Side-chain swaps in a minibinder against a Paenibacillus DUF5072 protein

The surface this binder covers, on a DUF5072 domain-containing protein from Paenibacillus, is made mostly of beta strands. It offers a hydrophobic patch of valine, isoleucine, leucine and phenylalanine, bordered by charged and polar side chains. Our 66-residue minibinder lays two helices across it.

Target sequence: MQVTINDVRYAVHDALAAAFPTVTVSSVAPNPPLESPYFLVRLLEFTQTQELGNRYRRSLPFVVQYVAAQQSIDDKYAIAEVMMAALKYVTVGGYQLPGQSLSIEMIDGELHLFVTYAMLVREQQLDSPKMQKLEEGTTVG

Starting binder: QDYEAEIAALQARKEELREELARIRKAGDEDADEKAQEVLRQMWRVLQQLKKVRKELAAARKQGGQ

This is the structural model for those sequences.
Amino acid sequence: MQVTINDVRYAVHDALAAAFPTVTVSSVAPNPPLESPYFLVRLLEFTQTQELGNRYRRSLPFVVQYVAAQQSIDDKYAIAEVMMAALKYVTVGGYQLPGQSLSIEMIDGELHLFVTYAMLVREQQLDSPKMQKLEEGTTVG
Amino acid sequence: QDYEAEIAALQARKEELREELARIRKAGDEDADEKAQEVLRQMWRVLQQLKKVRKELAAARKQGGQ
């Protein structure tokens, strides 16, 4: 596996932190709540489907919630544009992943940006567990 | 085949999810974050379905020329 789920999650955090250097970015809903503003990054689900042979396509949909006190509609849309630009590409391991299906929803007065990152991964573990099991396992015992 | 009806149903579902999320956040129960996560997952699925149906409608209008 070349790129992990956490690698992508951290890349989303890093992109937001670069665009909003004074705003806290968290993957865990704070309890008690943090003082606003802050971003809450949620991985909604993940899927992995076989494409060709040992290659799989992984799909990672995120929602990024901007938690803030009351703001004007102009301010909200300005923030939304910066969020969209920041997440248009994220950097993982020296590679850029394009954000797919970017959309903004205003829910209960708060911005929610939905974005999906997809990547190819290769399964490379097929030959190792059998040999370790046999060599250490006991055939001489 | 009735793309407009399907879009309307999906938009209604999106609105239901919006309302449910507001209720969960207002109630503030100990499991509110876990409940919100599930509602947001369902919202994402509705958004993907809307994108698909709108694309199909656009393709159908191109074929019909009307």
């Amino acid at each position: 596996m070349q790129v992990t789920i956490n690698d992508v999650r951290y890349a989303v955090h890093d992109a937001l932190a670069a665009a909003f250097p004074t705003v806290t970015v968290s993957s865990v809903a704070p309890n008690p709540p943090l003082e606003s503003p802050y971003f809450l990054v949620r991985l909604l689900e993940f899927t992995q489907t076989q494409e060709l042979g040992n290659r799989y396509r992984r799909s990672l949909p995120f929602v990024v919630q901007y938690v803030a006190a009351q703001q004007s509609i102009d301010d909200k849309y300005a923030i939304a544009e910066v969020m969209m630009a920041a997440l248009k590409y994220v950097t993982v391991g020296g590679y850029q992943l394009p954000g797919q299906s970017l959309s903004i929803e205003m829910i209960d007065g708060e911005l929610h940006l939905f974005v999906t990152y997809a990547m190819l991964v290769r399964e490379q573990q097929l030959d190792s567990p059998k040999m370790q099991k046999l060599e250490e396992g006991t055939t001489v015992g | 085949q009735d793309y407009e009806a399907e879009i309307a149903a999906l938009q209604a579902r999106k609105e239901e999810l919006r309302e449910e999320l507001a209720r969960i956040r207002k109630a503030g129960d100990e499991d509110a974050d876990e409940k919100a996560q599930e509602v947001l997952r369902q919202m994402w699925r509705v958004l993907q379905q809307l994108k698909k149906v709108r694309k199909e409608l656009a393709a159908a209008r191109k074929q019909g020329g009307q």

At the outset, the binder's first helix supplies Lys14, Arg18 and Arg25 for polar interactions, while its second sets Leu40, Met43, Trp44 and Leu47 against the patch. All structures and outcomes here are a computer model's predictions, plausible but untested by experiment. Each step makes swaps in the working design, the best so far, and is compared with it.

1. What does Q1H+L40M do to the starting binder? Result: predicted affinity falls. Binder position 1 makes no lasting contact either way, so suspicion rests on position 40. Methionine still meets target Arg42 and Val63, but binder Gln37 loses its hydrogen bond to that arginine. Branched leucine may fit better than a flexible chain.

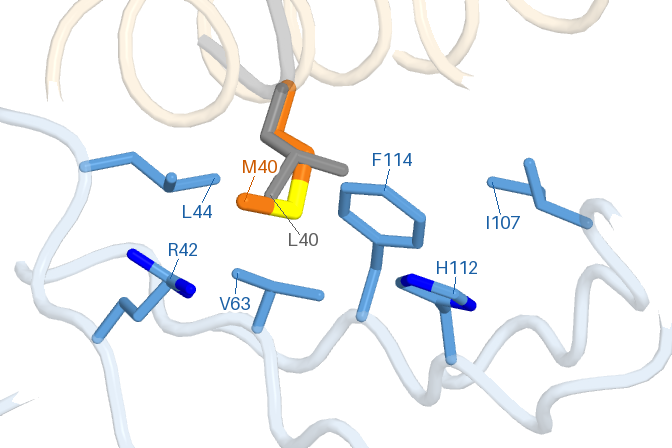
L40M near target Arg42 and Val63, with the old side chain gray, the new one orange and target residues blue. Each close-up shows one of several predicted models, with close polar atoms joined by dashes; the text counts only contacts that most of the models share.

2. How does R18I+L21Y+L40V+W44H fare? Result: it ranks far lower, and the model cannot place it reliably. Binder Arg18 had a salt bridge to target Glu105, which isoleucine cannot form. The other swaps all alter hydrophobic contacts, so we cannot single out a cause.

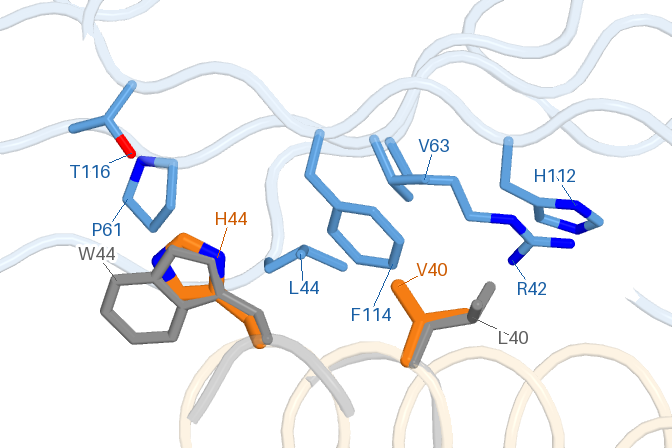
W44H and L40V overlaid on the earlier pose, near target Pro61, Val63 and Phe114.

3. What about K14E+R18F+L40F+K51Y? Result: predicted binding is greatly reduced, with no dependable docking. Binder Lys14 and Arg18 both paired with target Glu105. Reversing one charge and removing the other plausibly turns attraction into repulsion, though the remaining swaps may contribute.

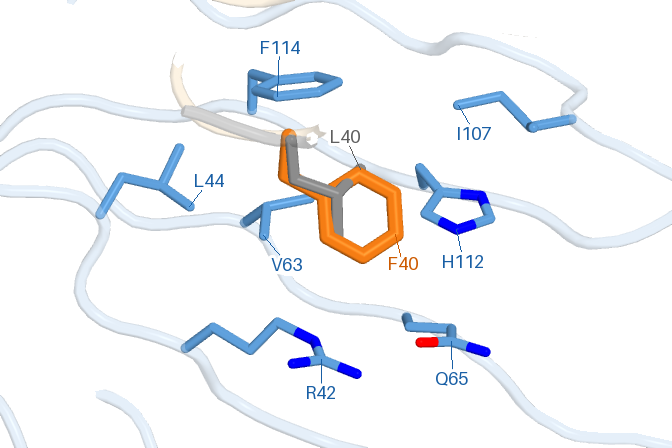
L40F overlaid on the earlier pose, near target Val63, His112 and Phe114.

4. What follows from Q37F+K51F, both on the second helix? Result: a poorer predicted binder. Binder Phe37 trades glutamine's hydrogen bonds for packing against target Arg42, Leu43 and Leu44, while binder Phe51 gives up a hydrogen bond to target Ser101. The binder's Leu40 also loses its contacts, so the new packing may not repay the losses.

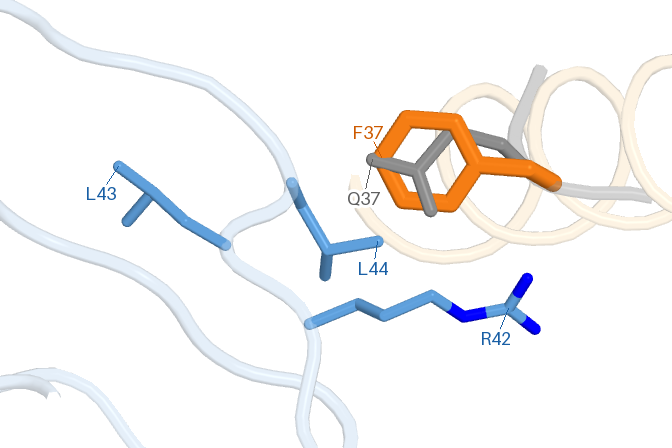
Q37F beside target Arg42, Leu43 and Leu44.

5. Which way does A36F+L40Q move things? Result: the predicted effect is negative. Binder Phe36 reaches target His112, and binder Gln40 hydrogen-bonds to target Arg42 and His112. But binder Arg25 exchanges its bonds to target Gln65 and His112 for salt bridges to target Asp108 and Glu110. New bonds need not help, and burying an amide where leucine sat may be costly.

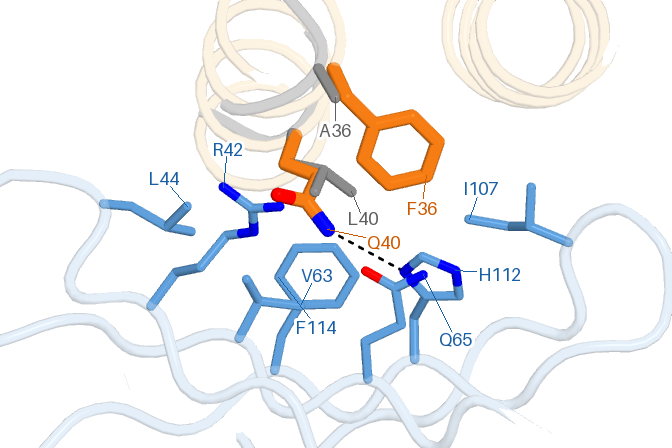
L40Q and A36F near target Arg42, Val63 and His112.

6. Where does R18K+Q37F+M43I+K51F land? Result: it ranks higher and becomes the working design. Binder Lys18 keeps arginine's links to target Glu105 and the Met106 backbone, and adds contact with target Ile107. Binder Ile43 leaves that isoleucine but stays against target Phe114. Since the phenylalanine swaps alone lost ground in step 4, R18K, M43I or both appear to make the difference.

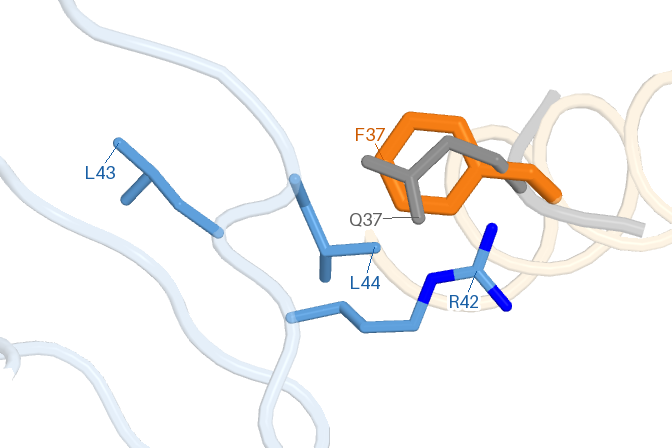
Q37F with target Arg42, Leu43 and Leu44.

7. What happens with K18M+D33E+I43Y+W44T? Result: predicted affinity falls sharply, and no trustworthy pose emerges. Methionine cannot keep binder Lys18's salt bridge to target Glu105, and the side chains at 43 and 44, both facing target Phe114, change size and polarity. Either disturbance could matter.

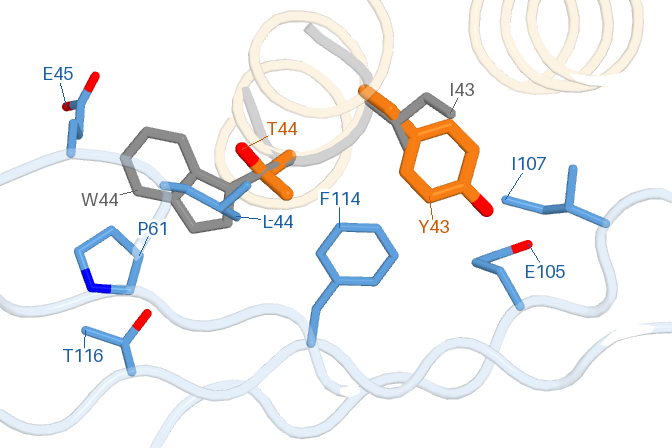
W44T and I43Y overlaid on the earlier pose, near target Pro61, Ile107 and Phe114.

8. And F37R+Q48M? Result: it ranks far lower. The binder shifts, and neither new side chain holds on to the target. Binder Gln48 had only grazed the surface, whereas binder Phe37 lay against target Arg42, Leu43 and Leu44. An arginine there may be repelled by the target's own.

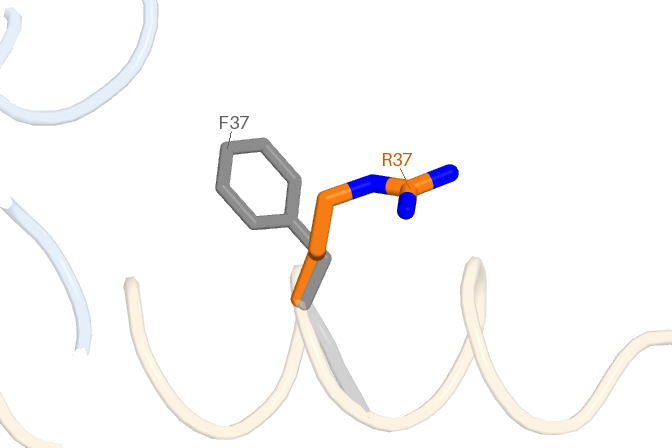
F37R with the old binder overlaid on the new pose, and no target residue near enough to draw.

9. What would you expect of K18Q+L40V+R41K+Q48Y? Result: a much poorer predicted binder, whose placement is uncertain. Glutamine at 18 lacks the charge that paired with target Glu105, and valine at 40 has less reach toward target Val63. Both are reasonable suspects, but neither is tested alone.

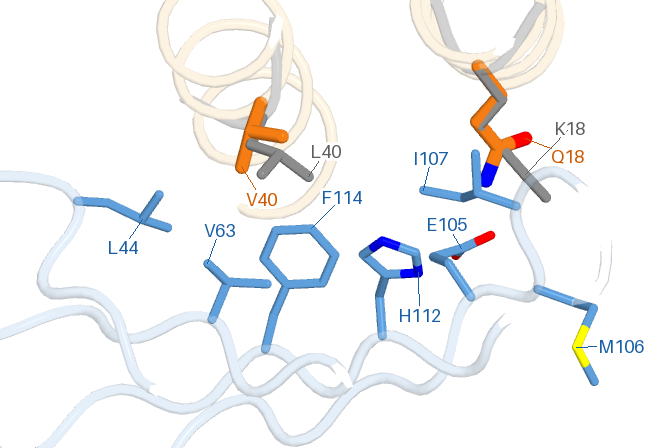
L40V and K18Q overlaid on the earlier pose, near target Val63, Glu105 and Ile107.

10. How does F37A+L40T+R41M+Q48L compare? Result: the predicted effect is strongly negative. The pose moves, and binder positions 37 and 41 let go of the stretch around target Leu44. Binder Thr40 meets target Ile107 instead of Val63. Binder Leu48 finds target Leu44, Glu45 and Pro61, apparently too little compensation.

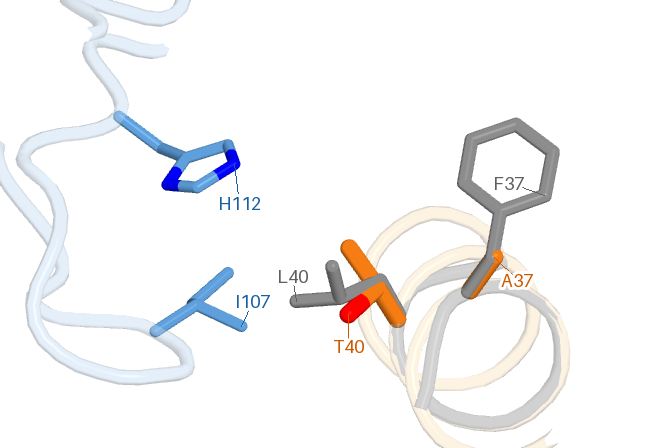
L40T and F37A with target Ile107 and His112, the old binder overlaid on the new pose.

11. What does F37H+W44F bring? Result: predicted binding is essentially unchanged, and the working design stays. Binder Phe44 covers the same target residues as tryptophan: Leu44, Glu45, Pro61 and Phe114. Binder His37 replaces packing with a hydrogen bond to the backbone of target Leu44. Smaller rings seem adequate in this pairing.

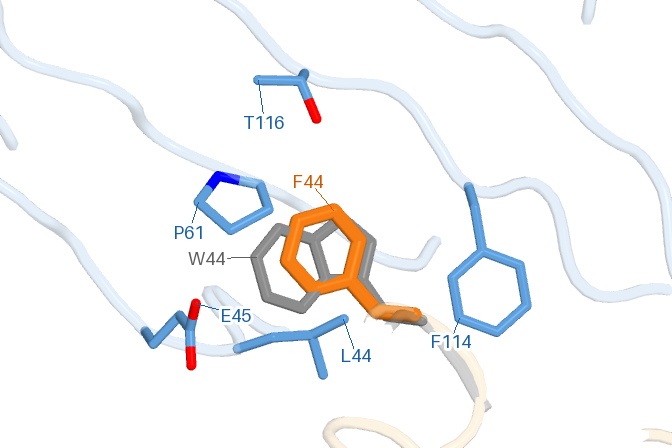
W44F near target Leu44, Glu45, Pro61 and Phe114.

12. Where would you place F37Y+L40E+I43Y+Q48Y? Result: predicted affinity falls steeply, and the model settles on no reliable arrangement. Glutamate at 40 would bring a charge against hydrophobic target Val63, which is usually costly. The tyrosines might also crowd the interface.

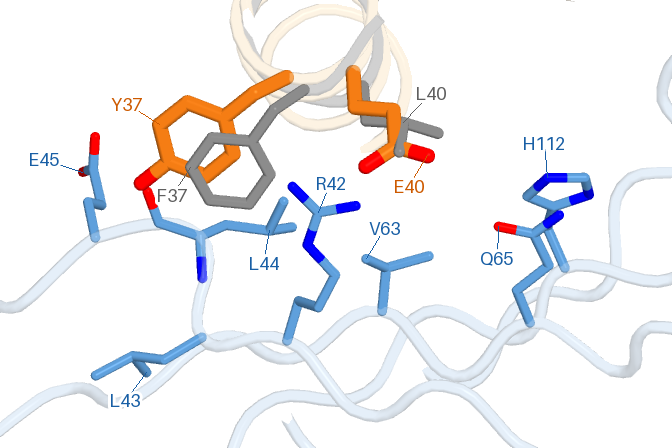
L40E and F37Y overlaid on the earlier pose, near target Arg42, Leu44 and Val63.

13. What comes of K26R+F37Y+I43F+R45P? Result: it ranks much lower. Both new rings touch the target, and binder position 26 remains uninvolved. Proline, however, removes binder Arg45's salt bridge to target Glu45, and binder Leu40 parts from target Val63. Lacking a backbone amide hydrogen, proline may also distort the second helix.

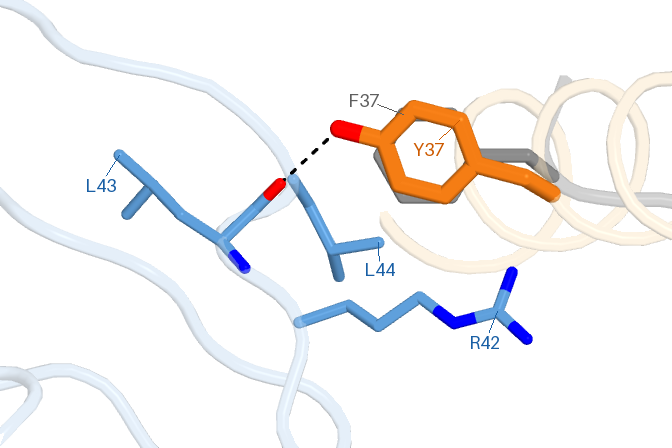
F37Y beside target Arg42, Leu43 and Leu44.

14. What is the effect of W44S+L47V? Result: predicted affinity rises, and this becomes the working design. Binder Ser44 retains only target Phe114, and binder Val47 only target Ser103. Meanwhile the binder's Leu40, Arg41 and Phe51 gain contact with target Phe114, Glu45 and Ser101, respectively. Smaller side chains may let the helix settle better, though neither swap can take the credit alone.

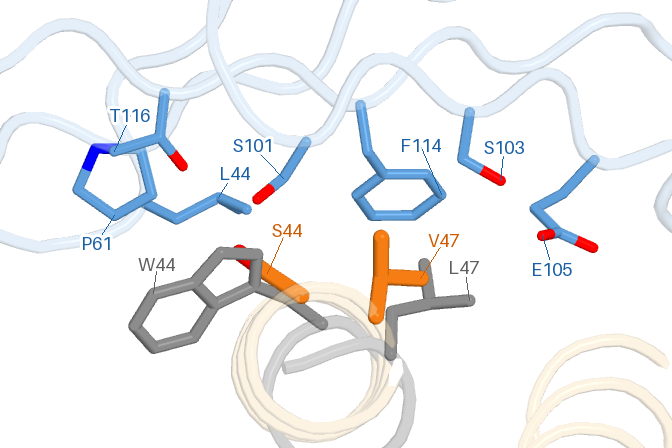
W44S and L47V near target Pro61, Ser103 and Phe114.

15. How about K18E+F37Q? Result: predicted binding is severely reduced, leaving no credible pose. Binder position 18 would now present a negative charge to its former partner, target Glu105. Repulsion is a likely explanation, although removing the ring that rested on target Arg42 and Leu44 may add to it.

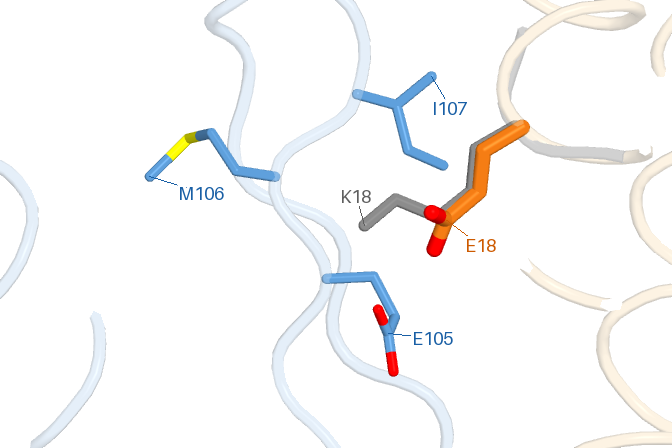
K18E overlaid on the earlier pose, near target Glu105, Met106 and Ile107.

16. What do we get from K14Y+R25Q? Result: a far poorer predicted binder, which the model cannot dock with assurance. Binder Lys14 had a salt bridge to target Glu105, and binder Arg25 hydrogen-bonded to target Gln65 and His112. Tyrosine lacks the charge, and glutamine may lack the reach.

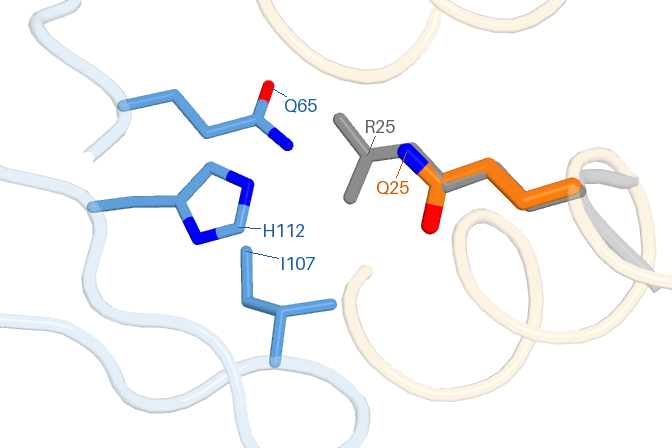
R25Q overlaid on the earlier pose, near target Gln65, Ile107 and His112.

The best design overall comes from step 14. It carries R18K+Q37F+M43I+W44S+L47V+K51F, ranks far higher than the start, and has a confidently predicted interface.

Final binder: QDYEAEIAALQARKEELKEELARIRKAGDEDADEKAFEVLRQISRVVQQLFKVRKELAAARKQGGQ

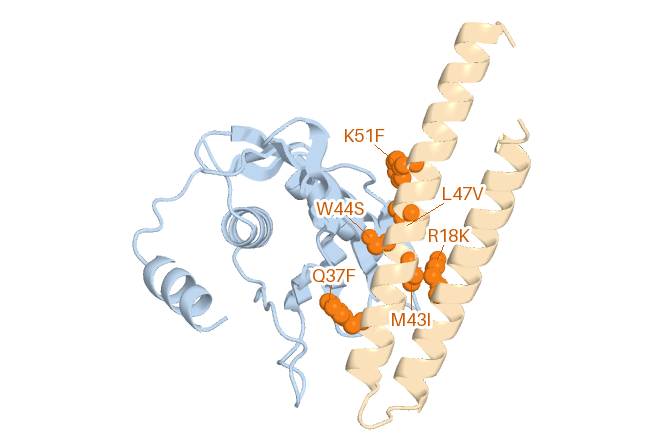
The whole final complex, with the target pale blue, the binder pale orange and side chains that differ from the start as orange spheres.

So what does this target want from a binder? On the first helix, the predictions favor positive charges at 14 and 18, facing target Glu105, and arginine at 25, reaching target Gln65 and His112. On the second, they favor leucine at 40, over target Val63 and Phe114: every variant replacing it ranks lower, though always with other swaps present. The best design also has phenylalanine at 37 and arginines at 41 and 45 along the stretch from target Arg42 to Glu45, isoleucine at 43 against target Phe114, and small side chains together at 44 and 47.

The predictions argue against removing the positive charges near target Glu105, putting polar or charged groups at binder position 40, bringing arginine to position 37, or placing proline within the second helix. Because the swaps come in groups, each of these remains an inference.